Interviewer: The target is an archaeal Roadblock/LAMTOR2 domain-containing protein: MAVAVEALRKLLHDFNARTGSKMSAIVSRSGVPVAWVLPDDAQVDNFATMAATLLGALEVIYATMKANPPTHVTVESEGGILSVREVTGKMFFVAMAERRSPALVRAIDEVIAKAKGLTS

The starting nanobody, numbered sequentially, is: QVQLVESGGGSVQAGGSLRLSCAASGSVSSLLTFGWFRQAPGKEREGVAALARDIGITYYADSVKGRFTVSLDNAKNTVYLQMNSLKPEDTALYYCAAVRPFLGFRLDPDDFLYWGQGTQVTVSA

The two are predicted to dock like this:
Amino acid sequence: MAVAVEALRKLLHDFNARTGSKMSAIVSRSGVPVAWVLPDDAQVDNFATMAATLLGALEVIYATMKANPPTHVTVESEGGILSVREVTGKMFFVAMAERRSPALVRAIDEVIAKAKGLTS
Amino acid sequence: QVQLVESGGGSVQAGGSLRLSCAASGSVSSLLTFGWFRQAPGKEREGVAALARDIGITYYADSVKGRFTVSLDNAKNTVYLQMNSLKPEDTALYYCAAVRPFLGFRLDPDDFLYWGQGTQVTVSA
Repeated sequence: MAVAVEALRKLLHDFNARTGSKMSAIVSRSGVPVAWVLPDDAQVDNFATMAATLLGALEVIYATMKANPPTHVTVESEGGILSVREVTGKMFFVAMAERRSPALVRAIDEVIAKAKGLTS
Repeated sequence: QVQLVESGGGSVQAGGSLRLSCAASGSVSSLLTFGWFRQAPGKEREGVAALARDIGITYYADSVKGRFTVSLDNAKNTVYLQMNSLKPEDTALYYCAAVRPFLGFRLDPDDFLYWGQGTQVTVSA
């Protein structure tokens, strides 16, 4: 676990540098942060809890429509692009980038693939 | 640090009722989801019911739907499981569990972080 966490942290650091993202994290569905690169580590527990809660809420919305829960969530705002992506059934990736771009989408796909290898 | 203590278990004949209680103490104000789980001898722990604090969403396993009701008394930080029309297959050790986030309709024990010690429910034919 500790070795995988450091590898995940490096992966997130490289992601932030390549995409201009201010933050990224791998979080469990229990709301426990697994690895993160955030501007203020003091907020990580609240951030992880709220991100997991967002996914829970979306699962209820989709279940009401008799649809499978989303694996890809994107929230666009003037303050940035929030991306939430499933890594496994127990973990997800979250990042906030400054703007939308094709390079961001590719970088997220690469992070998900590498994170799956590091968490199995 | 959260402590969960179950009570109210016991023996009852099929068709009877029991009410389980789970008193939560410690740093409980941040907990959004409470759940009840059960484990029969030789079986895996399985989800029974869950409740999201303040949101008002409840969720039940198909095997207990219509017979069991989960509720929360916020003032007492106590979660209840009312079990009606009990069947021998409901015999199990019943656990209360909790976790900070809202989990939607998930009843996977791996998603819960805080657990009680369990209370035994035995239903005789």

Designer: All structures and outcomes here are computed predictions, and real binding may differ.

Interviewer: The first candidate combines I57L in CDR2 and R106M in CDR3. I57 rests on target V60, while R106 lies against the like-charged target R29 and hydrogen-bonds to G89's backbone.

Designer: It ranks far lower, with no reliable placement on the target. Losing arginine's hydrogen bond may outweigh any relief from repulsion, though either mutation could be responsible.

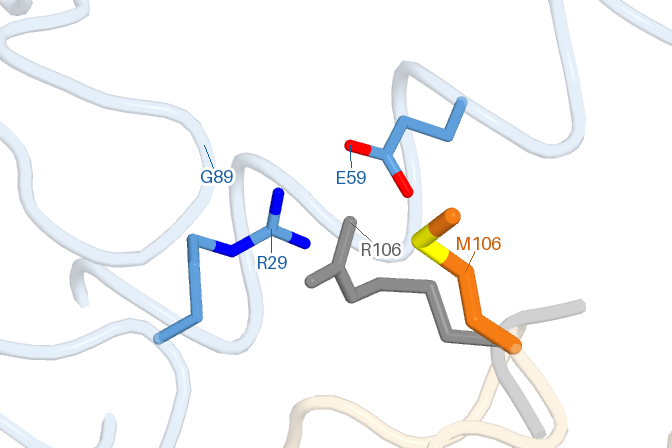
R106M overlaid on the earlier pose near R29, E59 and G89, with the old side chain gray, the new orange and target residues blue. Dashes in these pictures mark polar contacts in a single prediction; the text follows the consensus of the predictions, so the two can differ.

Interviewer: What about G104P with D111F, both in CDR3? G104 grazes target G56 and V60, and D111's backbone hydrogen-bonds to target S30.

Designer: Predicted affinity increases, making this the working design. P104 settles onto G56 and V60, perhaps stiffening the loop. F111 keeps the backbone bond and meets target R29 and K90, whose long aliphatic stems can support a ring. Binder R106 trades its R29 packing and G89 bond for a salt bridge with target E59.

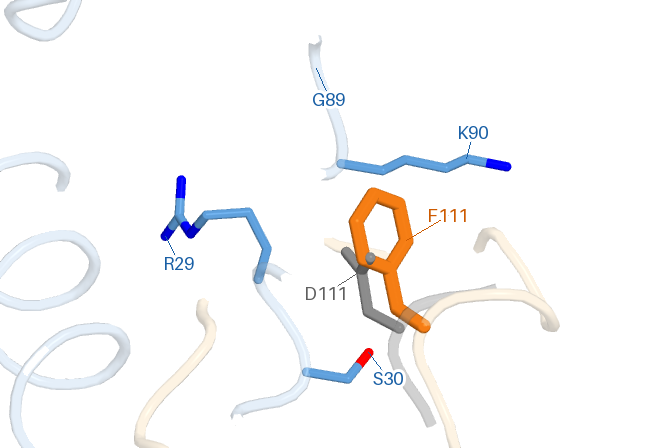
D111F beside target R29, S30, G89 and K90.

Interviewer: Next come A52V and F102I. Binder A52, in CDR2, has no steady contact. F102 covers target T53, G56, A57 and V60, with a backbone bond to T53.

Designer: The pair ranks higher and is carried forward. V52 stays off the target, while I102 retains only T53, including the bond, and G56. Binder P101 now reaches T53, and P104 reaches target E59. The smaller isoleucine may let the loop sit closer, though V52 could help indirectly.

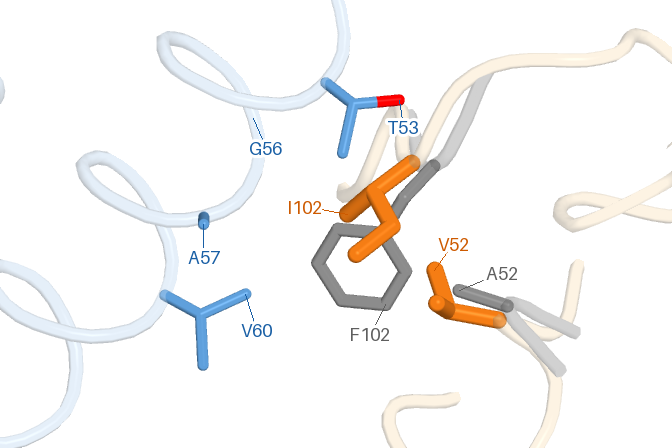
F102I and A52V, with target T53, G56, A57 and V60.

Interviewer: And R100K with L113Q? In CDR3, R100 hydrogen-bonds to target N46 and T49, and L113 leans on target S30 and V32.

Designer: This candidate ranks lower. Both replacements only brush the target. Lysine keeps the charge but lacks arginine's broad hydrogen-bonding head, and polar glutamine probably suits V32 less well.

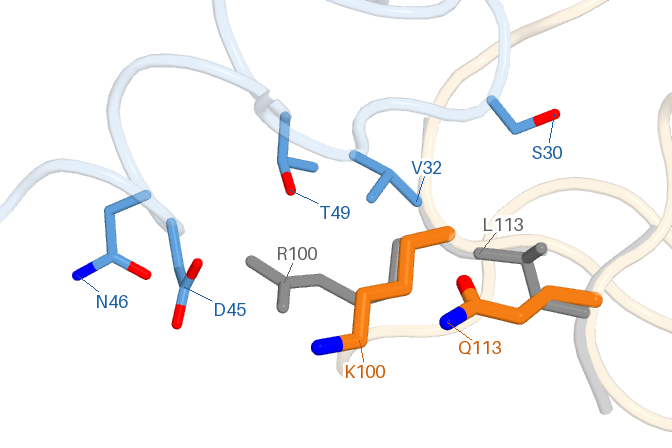
L113Q and R100K near target S30, V32, D45, N46 and T49.

Interviewer: Suppose L113A accompanies I55V, shortening a CDR2 residue that touches target V60?

Designer: Predicted affinity decreases. Neither holds a steady contact, so they seem too short to reach V60 or the S30 and V32 patch.

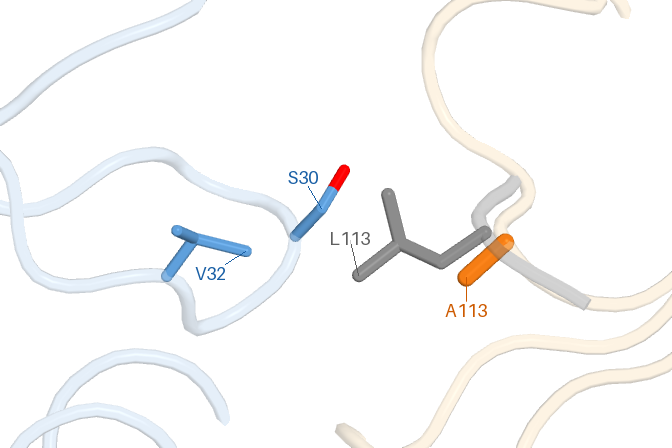
L113A with target S30 and V32.

Interviewer: How do L103Q and F111H fare? L103 lies along target R29, and F111 against R29 and K90.

Designer: They are predicted to be severely damaging, leaving the binding mode uncertain. Both make the cover over R29's stem more polar, which plausibly loosens it.

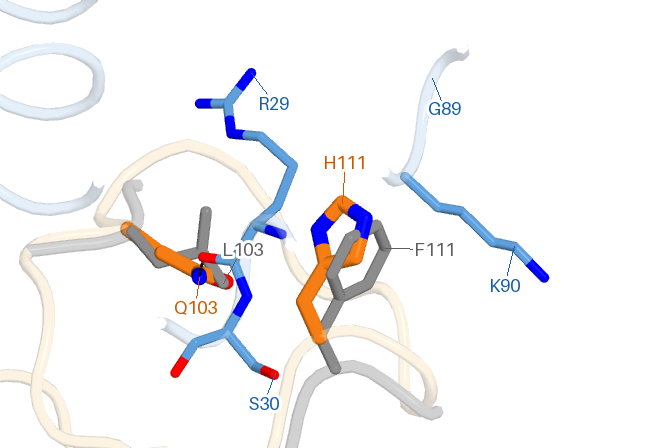
F111H and L103Q around target R29, S30, G89 and K90.

Interviewer: Now R100Y with F111D, replacing the partner of target N46 and T49 and the ring on R29 and K90.

Designer: It ranks much lower. Y100 scarcely meets T49 and loses the hydrogen bonds. D111 forms a salt bridge with K90, but binder D110 loses its own, so the added charge may merely compete while the ring's packing disappears.

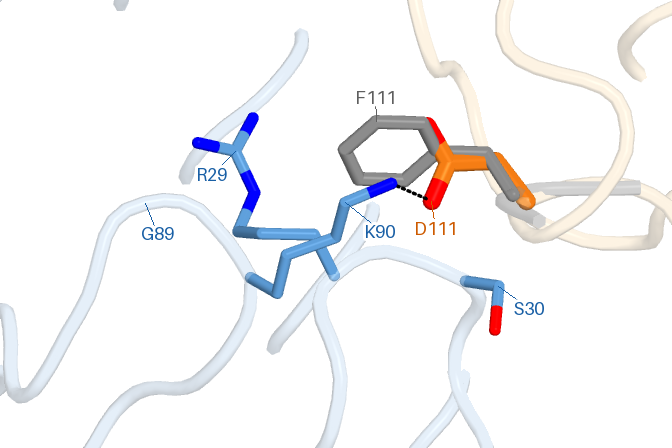
F111D near target R29, S30, G89 and K90.

Interviewer: Take P101V with P104F. P101 sits on target S30, T49, A52 and T53, and P104 on G56, E59 and V60.

Designer: Predicted affinity drops sharply, and no dependable pose emerges. Proline's compact ring restricts the backbone, so removing both may unsettle the loop's fit.

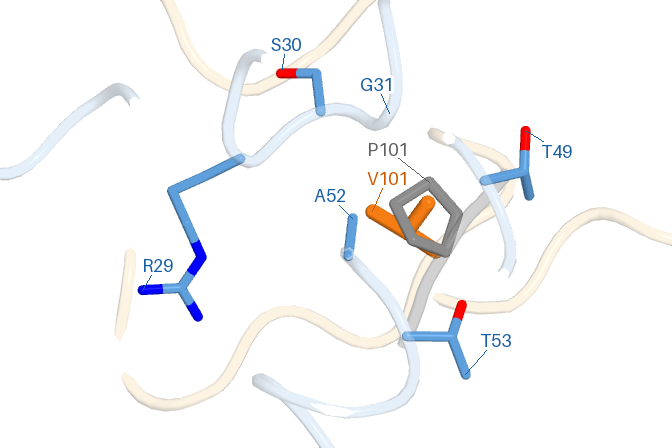
P101V among target R29, S30, G31, T49, A52 and T53.

Interviewer: What if F111V and L113F move the aromatic ring along? The old residues cover target R29 and K90, and S30 and V32, respectively.

Designer: That ranks far lower. V111 only skims S30 and K90, and F113 keeps V32 but loses S30. A ring at 113 apparently cannot substitute for one at 111.

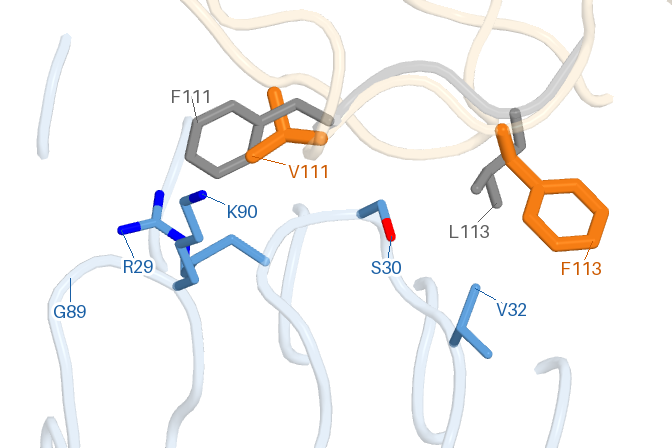
F111V and L113F beside target R29, S30, V32, G89 and K90.

Interviewer: Consider L32W and L103Y. L32, in CDR1, grazes target T53, while L103 contacts target R29.

Designer: The combination is predicted to be highly damaging, with no trustworthy placement. Either larger ring might crowd the interface.

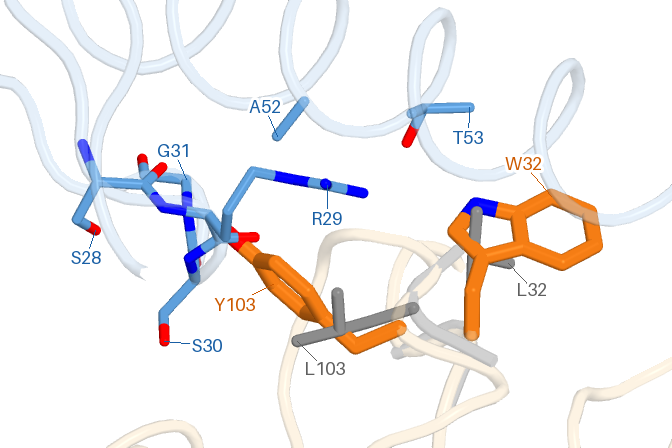
L103Y and L32W overlaid on the earlier pose near target R29, S30 and T53.

Interviewer: And restoring the starting residues through P104G and F111D? P104 touches target G56, E59 and V60, and F111 touches R29 and K90.

Designer: The candidate ranks well below the working design, and its pose is uncertain. This supports the value of proline and phenylalanine together, without separating their contributions.

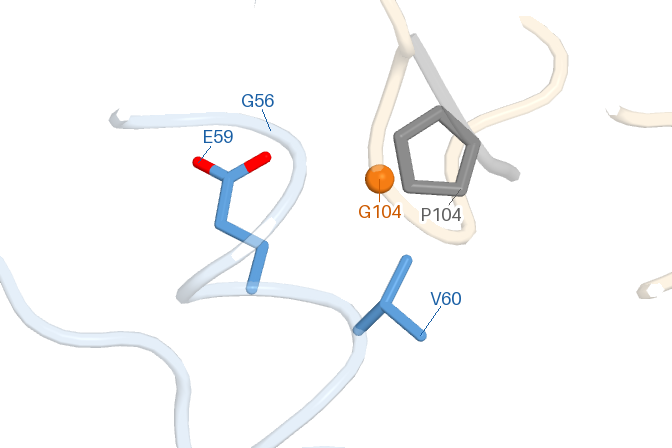
P104G with target G56, E59 and V60.

Interviewer: Then L32A with I57T, shrinking the residues that brush target T53 and rest on target V60?

Designer: They are predicted to be advantageous and join the working design. A32 has no steady contact, and T57 just grazes V60. The contacts don't explain the gain.

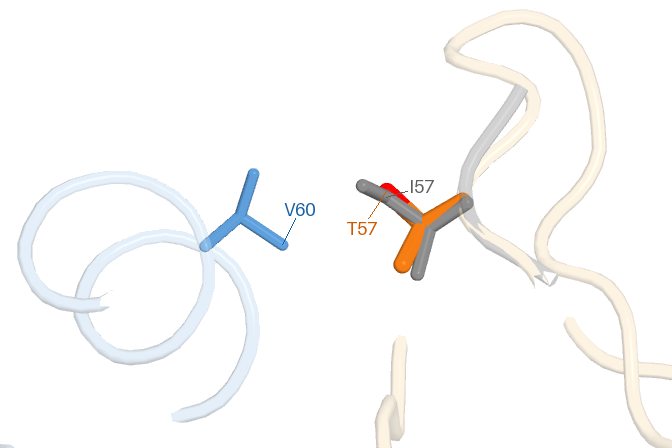
I57T beside target V60.

Interviewer: What follows from P101V with L103G? P101 now fits against target S30, G31, A52 and T53, and L103 against R29.

Designer: A large decrease in predicted affinity, without a credible pose. Glycine leaves no side chain for R29, and both mutations probably make the loop more flexible.

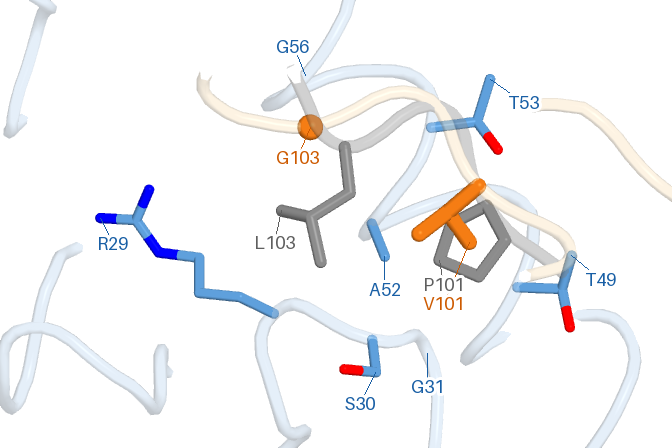
P101V and L103G near target R29, S30, G31, A52 and T53.

Interviewer: How about I55F and L113G, at the contacts with target V60 and S30?

Designer: That ranks lower. F55 makes only glancing contact with V60, and G113 loses its hold. As with valine earlier, shape may matter at 55 beyond hydrophobicity, though both candidates also shorten L113.

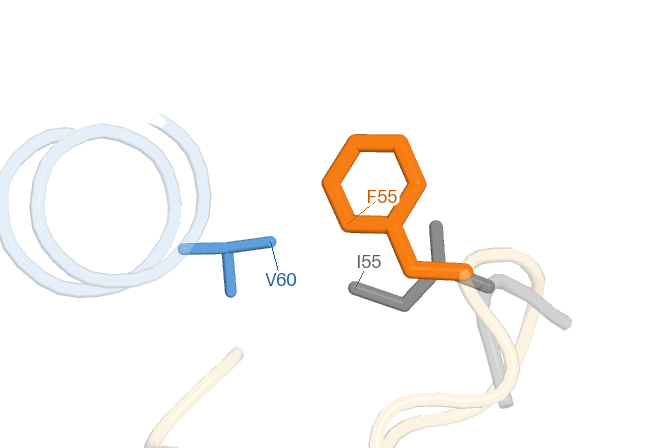
I55F with target V60.

Interviewer: Next is R100H with I102F. R100 engages target N46 and T49, and I102 engages T53 and G56.

Designer: Predicted affinity falls steeply, and the placement is unreliable. Histidine may lack the reach for N46, while phenylalanine restores bulk the loop may no longer accommodate.

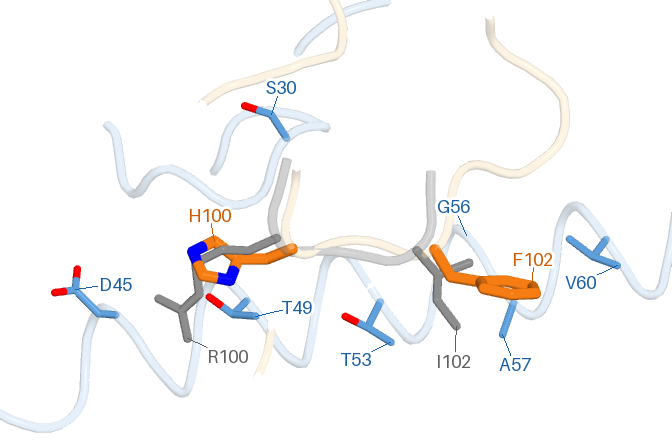
I102F and R100H near target T49, T53, G56, A57 and V60.

Interviewer: And P101Q with L113I? Both old residues touch target S30, with P101 also covering G31, A52 and T53.

Designer: These are predicted to be very damaging, and no convincing pose remains. Flexible, polar glutamine seems ill suited to proline's snug site, although isoleucine's different branching could contribute.

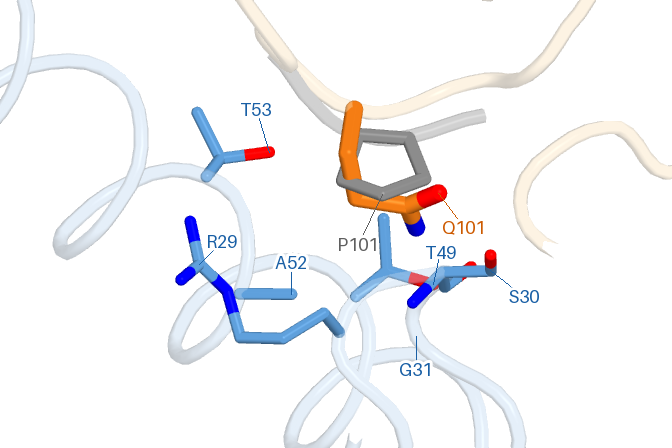
P101Q among target S30, G31, T49, A52 and T53.

Interviewer: What about P101V with I102F, changing neighbors that both lie on target T53?

Designer: The pair ranks much lower. V101 touches target S30, T49 and A52 but loses G31 and T53. F102 still meets T53 and G56, without the backbone bond, suggesting the loop has shifted.

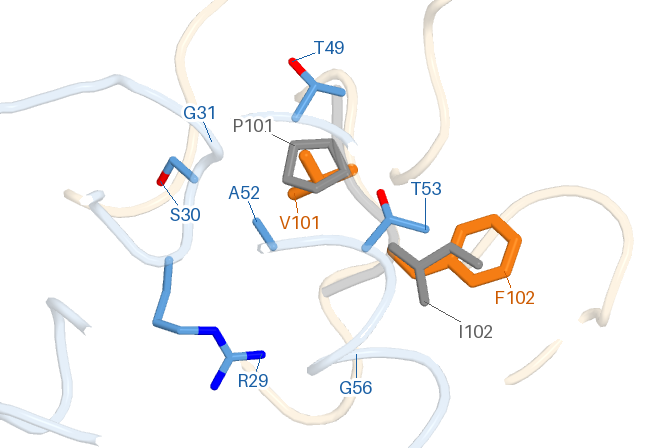
P101V and I102F near target S30, T49, A52, T53 and G56.

Interviewer: Now P101A with D110S. P101 spans target S30, G31, A52 and T53, and D110 forms a salt bridge with target K90.

Designer: Predicted affinity decreases greatly. A101 keeps only S30 and A52, and S110 offers K90 an uncharged hydrogen bond. Binder I102 and F111 lose their backbone bonds too, so the disturbance appears to spread along the loop.

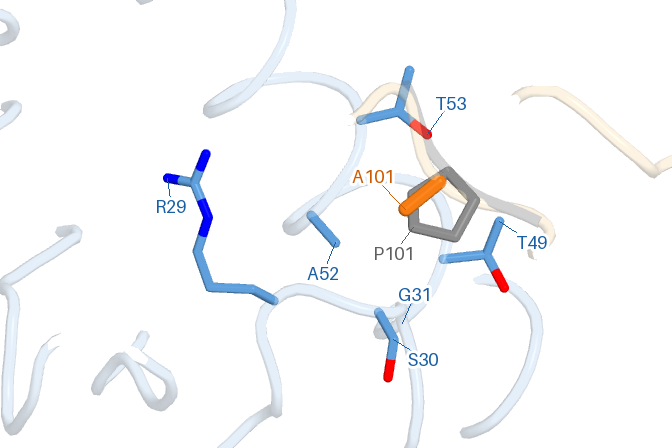
P101A near target S30, G31, T49, A52 and T53.

Interviewer: Which design is best overall?

Designer: The one carrying L32A, A52V, I57T, F102I, G104P and D111F. It ranks far higher than the start, with a confidently predicted interface: QVQLVESGGGSVQAGGSLRLSCAASGSVSSLATFGWFRQAPGKEREGVAALVRDIGTTYYADSVKGRFTVSLDNAKNTVYLQMNSLKPEDTALYYCAAVRPILPFRLDPDFFLYWGQGTQVTVSA

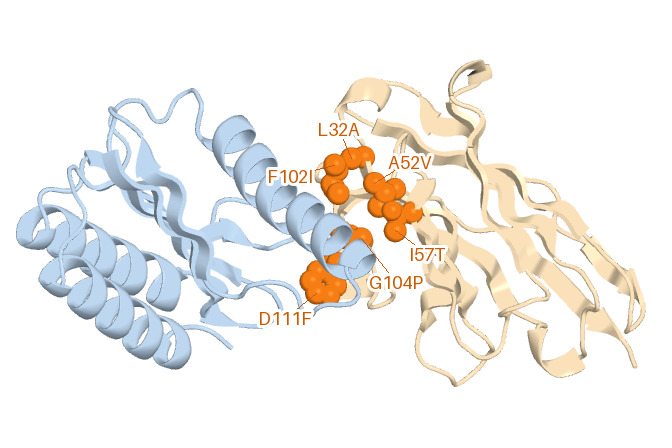
The final complex, with the target pale blue, the binder pale orange and side chains that differ from the start as orange spheres.

Interviewer: What does this target want from a binder?

Designer: The predictions favor a compact, probably rigid CDR3 against the target's helical surface from T49 to A63. Prolines at binder positions 101 and 104 and isoleucine at 102 fit closely, with a backbone bond to target T53. Binder F105 covers target E59 and A63, and I55 adds contact with V60.

At the target's loops, they favor hydrophobic cover: binder L103 and F111 over R29, and V99 and L113 beside S30. Polar anchors complete the interface, with binder R100 bonding to target N46, R106 pairing with E59, and D108 and D110 with K90.

Since mutations come in pairs, individual preferences remain inferences. The predictions argue against replacing either proline or R100, shortening L113 or making it polar, giving up the ring at 111, and adding aromatic bulk at 102 or 103.